# Reshaping a helical minibinder against an ESAT-6-like protein

The starting design was a 93-residue minibinder that laid three helices against a largely helical target, an ESAT-6-like protein from Bacillota. All structures and binding effects described here were computed, not measured.

Target sequence: MARSITVDPAKLETASTRIDQQAADYERLYRQLFTEVDGMGAAWQGVDNVAFVNQIKGFTDDFERMTKLMRDYSEYLKMSAKTYRETQTEIANQAKRLTN

Starting binder sequence: ESEIEKEIEDLEKKLKLKMEEFKKVLKNPPPDEDFIEPYRLAIEMLETLIEILERRLEIEDDDEDREEIEELLEILKTMLEILERALEERESQ

Folding the sequences together gives this model.
């Protein structure tokens, strides 16, 4: 068989799993951050502390969107591995396309 | 301290600009080939926020407030490490 295939679907699946775990850890941490900030906002006095709390809270959409991007990339890797495996199997079963 | 407070103000302006840039990139998500840029911008935002907190810590005298800032820093630095590792993995793909 010609050696034109350099993709390792198992490596793509491993990377997908790792990124999923990283996204979950990231989401847990930013939710913890907001819990801490909400507590500080209730206790802190003064304009400087309010501005700081609002600045961190302004990140809410950004953190959620980044988490979604991580999960979307993980899904992309998973689907790529699946597509690659299915294409490899189909090519092996239909060798006529490779002989043309 | 007056110099540090001015540094904080400059960093806060920089952070606002980076947040706006990040929101623009997310509204116009890149094609598959450009997965890296959102990670890079998020990393830069976290780095700027961490720097702001480190400067605030330099001038904060209240032990309880210092401890709270240090706790936030620990969380943010862990988040930064997660994104840096994820970016490394994307660049190796």
């Amino acid at each position: 068989m010609a050696r034109s295939i350099t993709v390792d679907p198992a490596k793509l699946e491993t990377a997908s799993t790792r990124i999923d775990q990283q996204a979950a850890d990231y989401e847990r941490l930013y939710r913890q951050l907001f819990t801490e900030v909400d507590g500080m906002g209730a206790a802190w006095q003064g304009v400087d502390n309010v501005a700081f709390v609002n600045q961190i809270k302004g990140f809410t959409d950004d953190f959620e969107r980044m988490t979604k991007l991580m999960r979307d990339y993980s899904e992309y890797l998973k689907m790529s591995a699946k597509t690659y495996r299915e294409t490899q199997t189909e090519i092996a079963n239909q060798a006529k396309r490779l002989t043309n | 301290e007056s110099e540090i407070e001015k540094e904080i103000e400059d960093l806060e302006k920089k952070l606002k600009l980076k947040m706006e840039e990040f929101k623009k990139v997310l509204k116009n998500p890149p094609p598959d080939e450009d997965f890296i840029e959102p990670y890079r911008l998020a990393i830069e935002m976290l780095e700027t926020l961490i720097e702001i907190l480190e400067r605030r810590l330099e001038i904060e005298d209240d032990d309880e407030d210092r401890e709270e800032i240090e706790e936030l820093l620990e969380i943010l630095k862990t988040m930064l490490e997660i994104l840096e590792r994820a970016l490394e993995e994307r660049e190796s793909q």

The binder's first two helices covered target Phe52, Phe59, Met66 and Leu69, with target Asp62 and Arg65 beside helix 1. Helix 3 set Leu72, Ile75, Met79 and Leu83 along a hydrophobic strip that included target Tyr26, Leu29, Leu33 and Met40. Near the end of that helix, binder Glu89 formed a salt bridge with target Arg18.

Each design was made from, and compared with, the best design so far. Replacements always refer to the binder.

## 1. Leu72Phe/Ile75Glu

The Leu72Phe/Ile75Glu variant's predicted binding fell far below the starting design's. Leu72 and Ile75 had shared the nonpolar surface around target Leu33, and the variant could not be placed reliably. Crowding by phenylalanine or the cost of burying glutamate could each be responsible.

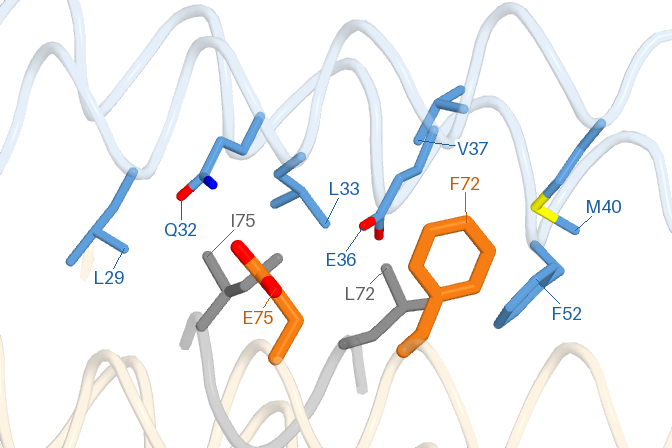
Leu72Phe/Ile75Glu near target Leu29, Leu33, Val37 and Met40, with old side chains gray, new ones orange and target residues blue. These views use one predicted model apiece and draw its polar contacts as dashes; the text goes by what most predictions agree on, which may be fewer bonds.

## 2. Glu12Met/Phe35Pro

Glu12Met/Phe35Pro rendered the binder far more potent in predicted binding. Glu12 had only grazed target Gln55, whereas methionine lay against target Gln55 and Phe52. Binder Leu49 and Ile52 also gained contact with that ring as Leu72 left it. Proline gave up Phe35's contact with target Tyr73. Better burial of target Phe52 is a plausible cause, though neither replacement was tested alone. Both were carried forward.

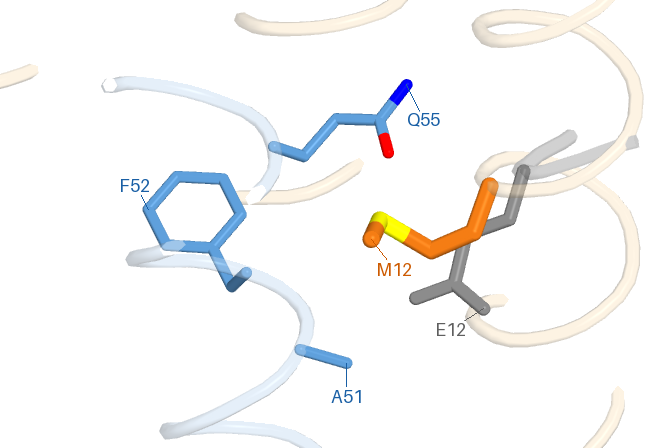
Glu12Met beside target Ala51, Phe52 and Gln55.

## 3. Ala42Thr/Leu76Phe

Ala42Thr/Leu76Phe was likely a major setback. Threonine kept alanine's contact with target Met66, and phenylalanine reached target Ile56 while retaining target Leu33. However, the binder shifted, and its Phe22 left target Met66. The larger side chains may have wedged the helices out of place.

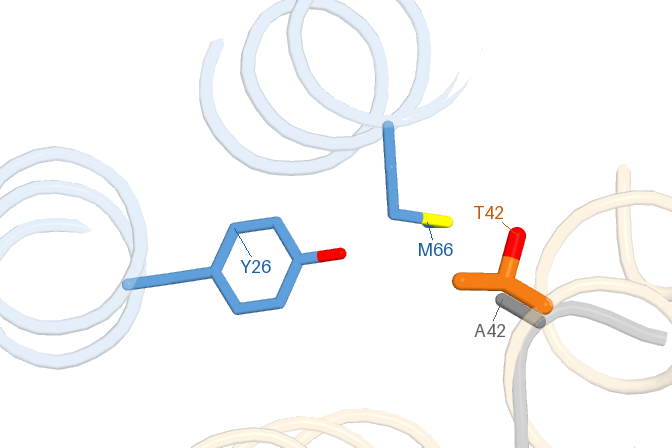
Ala42Thr beside target Tyr26 and Met66.

## 4. Met19Leu/Met45Val/Ile75Tyr/Ile82Ser

As a result of Met19Leu/Met45Val/Ile75Tyr/Ile82Ser, much predicted affinity was lost. Both methionines had touched target Phe59, while Ile75 covered target Leu29 and Ile82 met target Tyr26. No dependable complex emerged, leaving it unclear which patch suffered most.

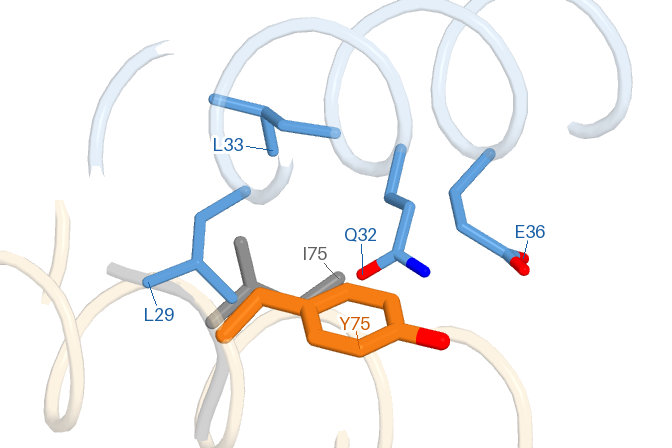
Ile75Tyr among target Leu29, Gln32, Leu33 and Glu36.

## 5. Met12Leu/Lys16Tyr/Met19Trp/Ile75Met

Modelled binding under Met12Leu/Lys16Tyr/Met19Trp/Ile75Met was severely impaired. Lys16 had been peripheral, but Met12, Met19 and Ile75 had rested on target Phe52, Phe59 and Leu33, respectively. Those three positions stayed hydrophobic, yet no convincing binding mode remained, suggesting that shape mattered too.

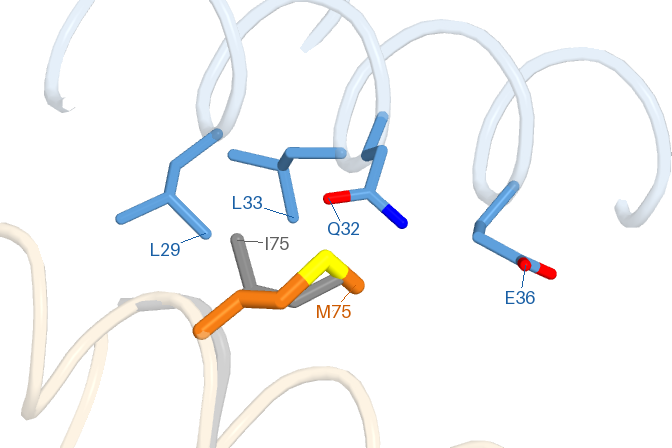
Ile75Met among target Leu29, Gln32, Leu33 and Glu36.

## 6. Leu46Phe/Leu49Met/Arg56Lys/Glu89Asp

The Leu46Phe/Leu49Met/Arg56Lys/Glu89Asp variant's predicted binding paralleled that of the best design so far. Lysine kept the hydrogen bond to target Asn49, and aspartate kept the salt bridge to target Arg18. Phe46 engaged target Tyr26 and Phe63 more fully, but position 49 lost target Phe59. Gains and losses may have cancelled, and nothing was carried forward.

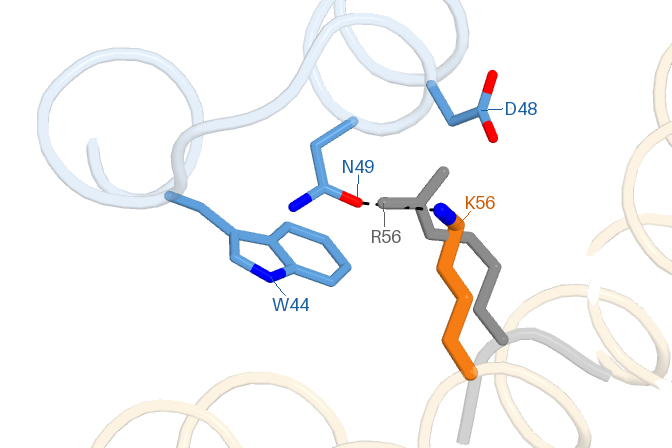
Arg56Lys near target Trp44, Asp48 and Asn49.

## 7. Leu26Glu/Ile82Val

Leu26Glu/Ile82Val rendered the binder more potent in modelled binding. Glutamate stayed against target Arg65, offering a complementary charge that leucine lacked. Valine, though smaller, kept isoleucine's contacts with target Gln22, Asp25 and Tyr26. The charge match may have helped, but its share cannot be separated. Both replacements were kept.

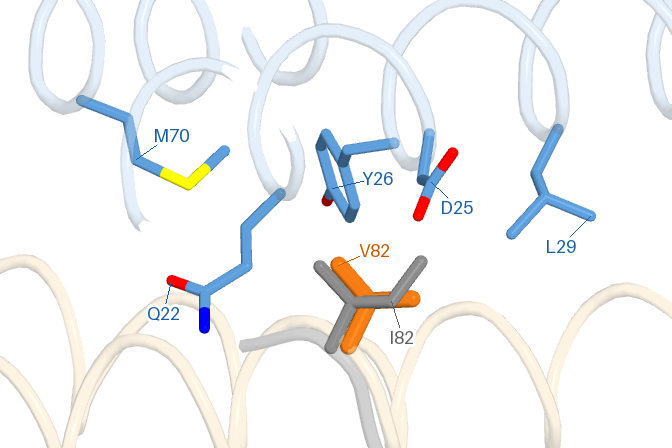
Ile82Val beside target Gln22, Asp25 and Tyr26.

## 8. Arg56Met/Ile69His/Leu83Arg/Glu89His

Arg56Met/Ile69His/Leu83Arg/Glu89His was likely a severe setback, and its placement on the target was uncertain. Leu83 had nestled among target Tyr26, Met66 and Met70, a poor setting for a charge. The other replacements removed side chains that had engaged target Asn49, Trp44 and Arg18, so several causes are possible.

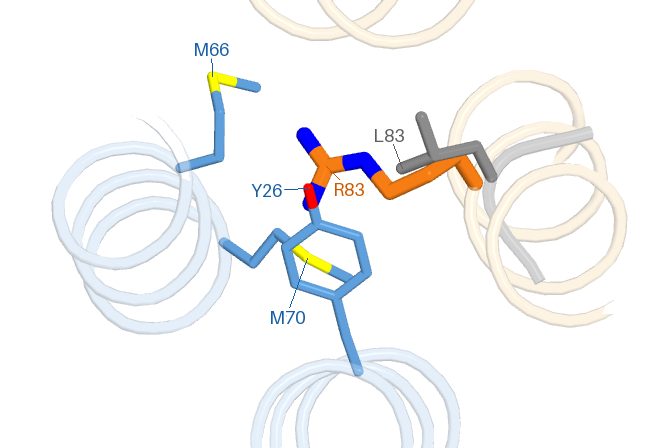
Leu83Arg among target Tyr26, Met66 and Met70.

## 9. Leu49Glu/Glu89Asn

As a result of Leu49Glu/Glu89Asn, computed affinity dropped sharply, with no trustworthy pose. Leu49 had sat against target Phe52, Ile56 and Phe59, where glutamate would probably shed water without finding a partner. Neutral asparagine also could not reproduce Glu89's salt bridge to target Arg18.

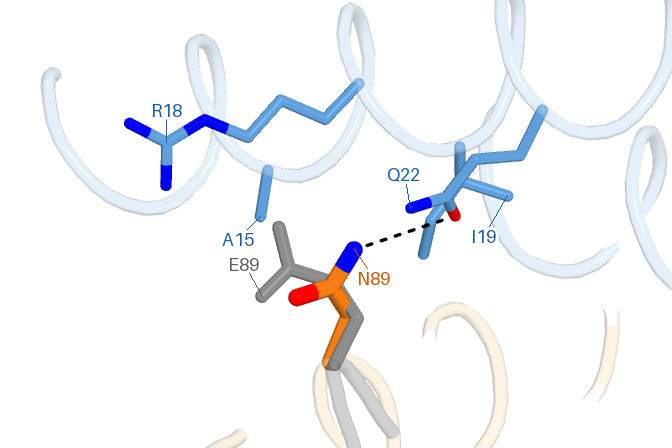
Glu89Asn near target Ala15, Arg18, Ile19 and Gln22.

## 10. Leu46Gln/Leu53Asn

Predicted binding under Leu46Gln/Leu53Asn was impaired. Position 46 still only brushed target Tyr26 and Phe63, and position 53 still met target Phe52. Polar amides probably suited these aromatic neighbours less well than leucines, even with the contacts intact.

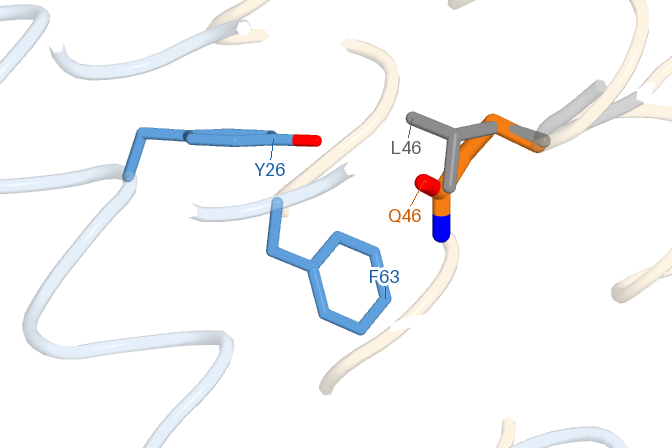
Leu46Gln near target Tyr26 and Phe63.

## 11. Leu15Ala/Lys23Leu/Met45Lys/Asp65Asn

The Leu15Ala/Lys23Leu/Met45Lys/Asp65Asn variant's computed binding roughly matched that of the best design so far. Lys45 added a salt bridge to target Asp62, and Asn65 a hydrogen bond to target Trp44. Meanwhile the binder shifted, with helix 1 trading target Phe59 and Arg65 for target Tyr84 and Ile91. A similar outcome thus concealed a different arrangement, which was not adopted.

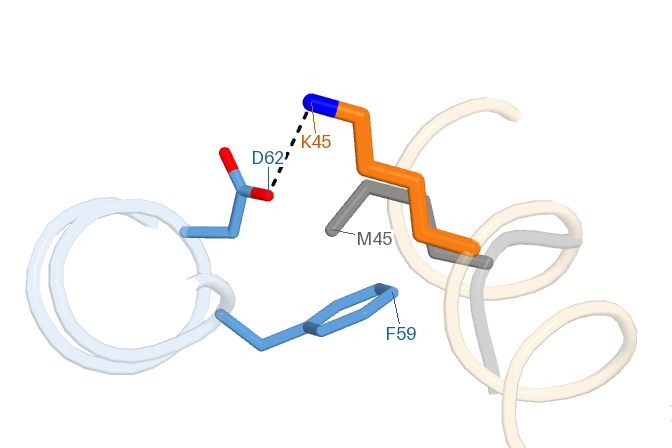
Met45Lys beside target Phe59 and Asp62.

## 12. Asp32Asn/Glu71Lys

Asp32Asn/Glu71Lys left the binder neither more nor less potent in predicted binding. Loop position 32 had no lasting target contact in either form. Lysine removed a like-charge pairing with target Glu36 but hardly reached that residue, and binder Glu68 now lay near it, perhaps offsetting the relief. Neither replacement was kept.

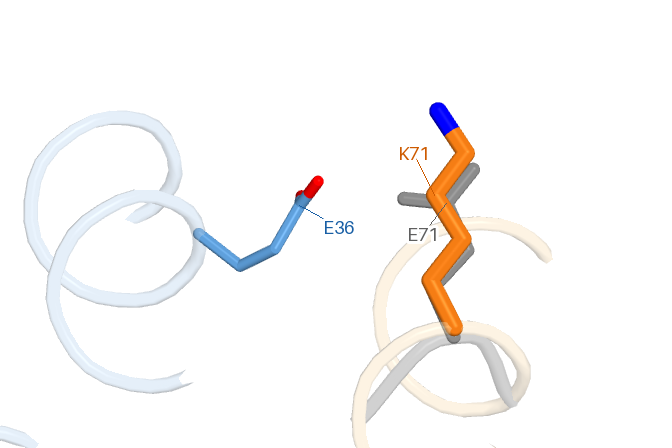
Glu71Lys near target Glu36.

## 13. Asp32Asn/Asp65Glu

Asp32Asn/Asp65Glu was likely a wash. Position 32 again stayed off the interface. The longer Glu65 leaned on target Trp44, which aspartate had only skimmed, but binder Glu68 lost its hydrogen bond to that residue. This apparent trade was not carried forward.

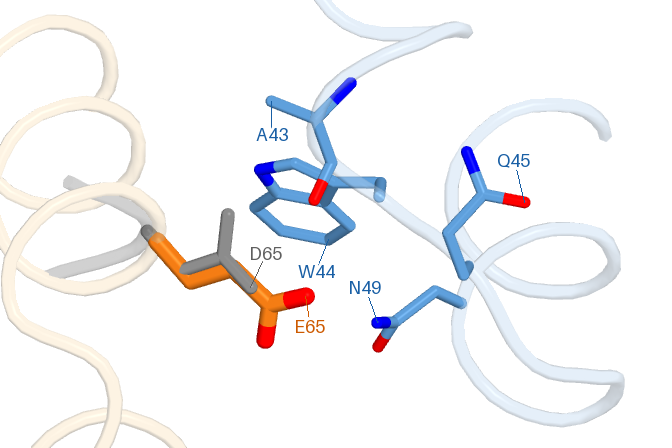
Asp65Glu near target Ala43, Trp44 and Gln45.

## 14. Arg56Leu/Ile69Asn/Arg90Gln/Gln93Asn

As a result of Arg56Leu/Ile69Asn/Arg90Gln/Gln93Asn, much of the expected affinity was lost. Position 56 exchanged its hydrogen bond to target Asn49 for contact with target Phe52. Position 69 released target Trp44, and positions 90 and 93 largely withdrew from target Tyr73. The binder shifted, plausibly because both ends of the interface had loosened.

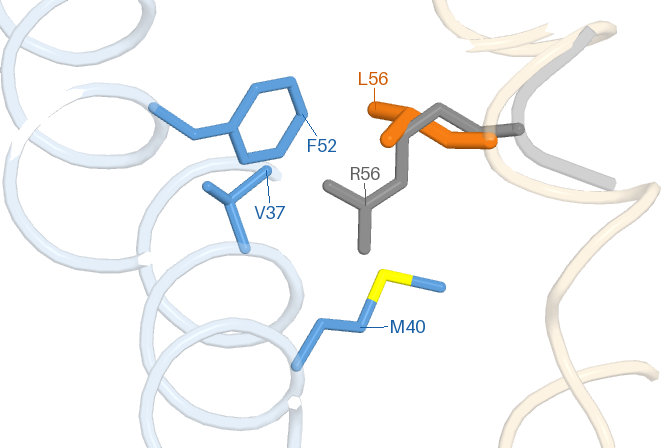
Arg56Leu near target Val37, Met40 and Phe52, with the old binder laid onto the new pose.

## 15. Met45Leu/Glu89Lys

Computed binding under Met45Leu/Glu89Lys was greatly impaired, leaving no credible complex. Met45 had touched target Phe59 and Asp62, while Glu89 had paired with target Arg18. Charge reversal probably turned that attraction into repulsion, although leucine's branched shape may also have contributed.

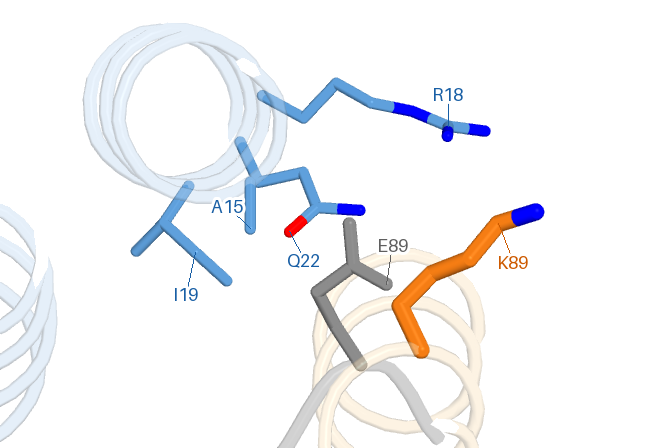
Glu89Lys near target Ala15, Arg18, Ile19 and Gln22.

## 16. Met19Gln/Phe22Trp/Lys23Arg/Thr78Lys

The Met19Gln/Phe22Trp/Lys23Arg/Thr78Lys variant outperformed the best design so far in predicted binding. Gln19 retained contact with target Phe59 while adding hydrogen bonds to target Asp62 and the backbone of target Gly58. Position 23, previously against target Arg65, now bonded to the same backbone and formed a salt bridge with target Asp62.

Trp22 kept phenylalanine's partners, target Asp62, Arg65 and Met66, and position 78 stayed on target Leu29. The new polar network is a reasonable explanation, but the four replacements were tested together. All were carried forward.

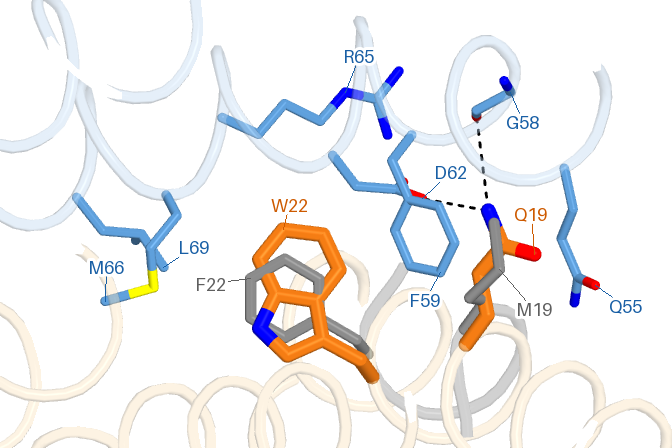
Phe22Trp and Met19Gln beside target Gly58, Phe59, Asp62, Arg65 and Met66.

## 17. Leu15Phe/Glu68Ile/Ile75Leu/Arg90Tyr

Leu15Phe/Glu68Ile/Ile75Leu/Arg90Tyr rendered the binder less potent in modelled binding. Positions 68 and 90 kept their partners, but position 15 lost target Gln55, and position 75 lost target Leu29 and Glu36. Binder Gln19 also lost its bond to target Gly58. Several small misfits may have added up.

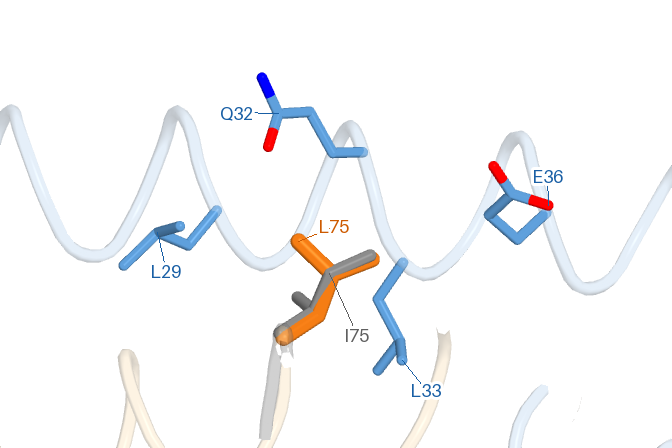
Ile75Leu among target Leu29, Gln32, Leu33 and Glu36.

## 18. Gln19Met/Tyr39Arg/Leu46Gln/Ile69Val

Gln19Met/Tyr39Arg/Leu46Gln/Ile69Val was likely a large setback, and no reliable pose was found. Methionine could not supply Gln19's hydrogen bonds, and arginine put a charge where Tyr39 had covered target Met66 and Met70. Added polarity near target Phe63 and a shorter side chain at target Trp44 may have compounded the damage.

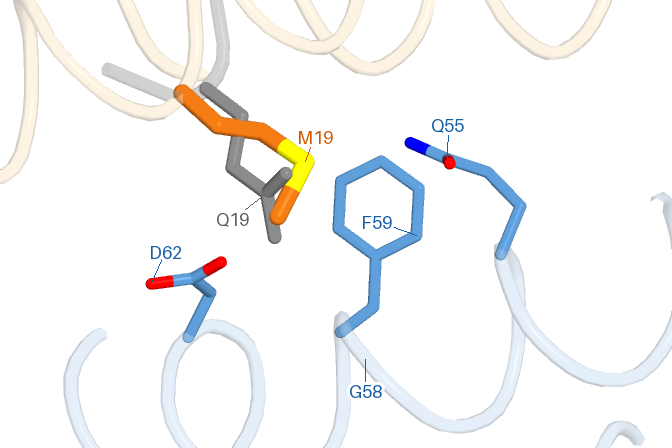
Gln19Met near target Gln55, Gly58, Phe59 and Asp62.

## 19. Met12Gln/Gln19Trp/Glu71Tyr/Arg90Met

As a result of Met12Gln/Gln19Trp/Glu71Tyr/Arg90Met, predicted affinity declined. Position 12 let go of target Phe52, and Trp19 bonded to target Asp62 but no longer to target Gly58. Tyr71 gained a hydrogen bond to target Gln32 and Met90 stayed on target Tyr73, apparently without making up the difference.

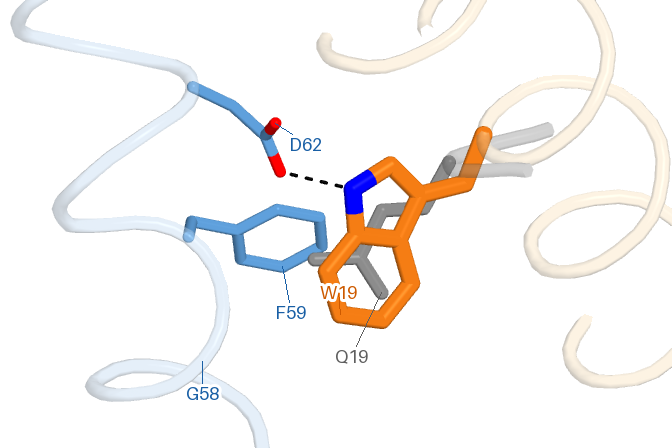
Gln19Trp beside target Gly58, Phe59 and Asp62.

## What this target wants from a binder

Design 16 was the best overall, with a confidently modelled interface and far better predicted binding than the start. It carried Glu12Met/Met19Gln/Phe22Trp/Lys23Arg/Leu26Glu/Phe35Pro/Thr78Lys/Ile82Val.

Final binder sequence: ESEIEKEIEDLMKKLKLKQEEWRKVEKNPPPDEDPIEPYRLAIEMLETLIEILERRLEIEDDDEDREEIEELLEILKKMLEVLERALEERESQ

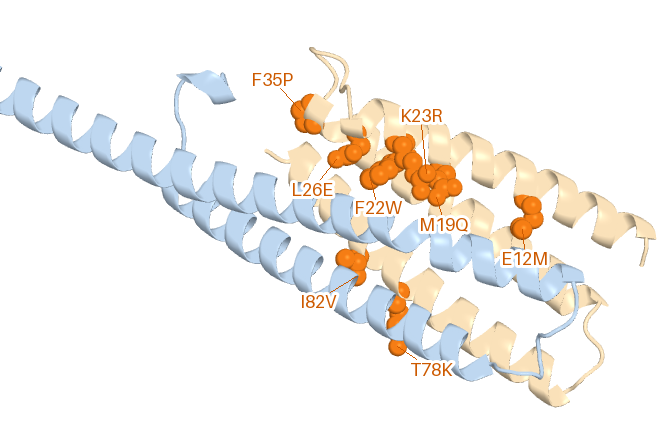
The final complex, with the target pale blue, the binder pale orange and side chains that differ from the start as orange spheres.

The predictions favored a closely fitted hydrophobic centre. Binder Met12, Leu49, Ile52 and Leu53 surrounded target Phe52, while binder Trp22, Tyr39 and the small Ala42 covered target Met66. On helix 3, Leu72, Ile75, Leu76, Met79 and Leu83 followed the target's nonpolar strip, and Ile69 met target Trp44.

Around that centre, they favored complementary polar groups: an acid at binder position 89 for target Arg18, Gln19 and Arg23 for target Gly58 and Asp62, binder Glu26 for target Arg65, and arginine or lysine at position 56 for target Asn49.

They disfavored designs that put charges at binder positions 39, 49, 75 or 83, added bulk at 42, 72 or 76, or removed the acid at 89. Every design that replaced Ile69 or Ile75 also fared worse. Because replacements always came in groups, these preferences remain inferences about individual positions.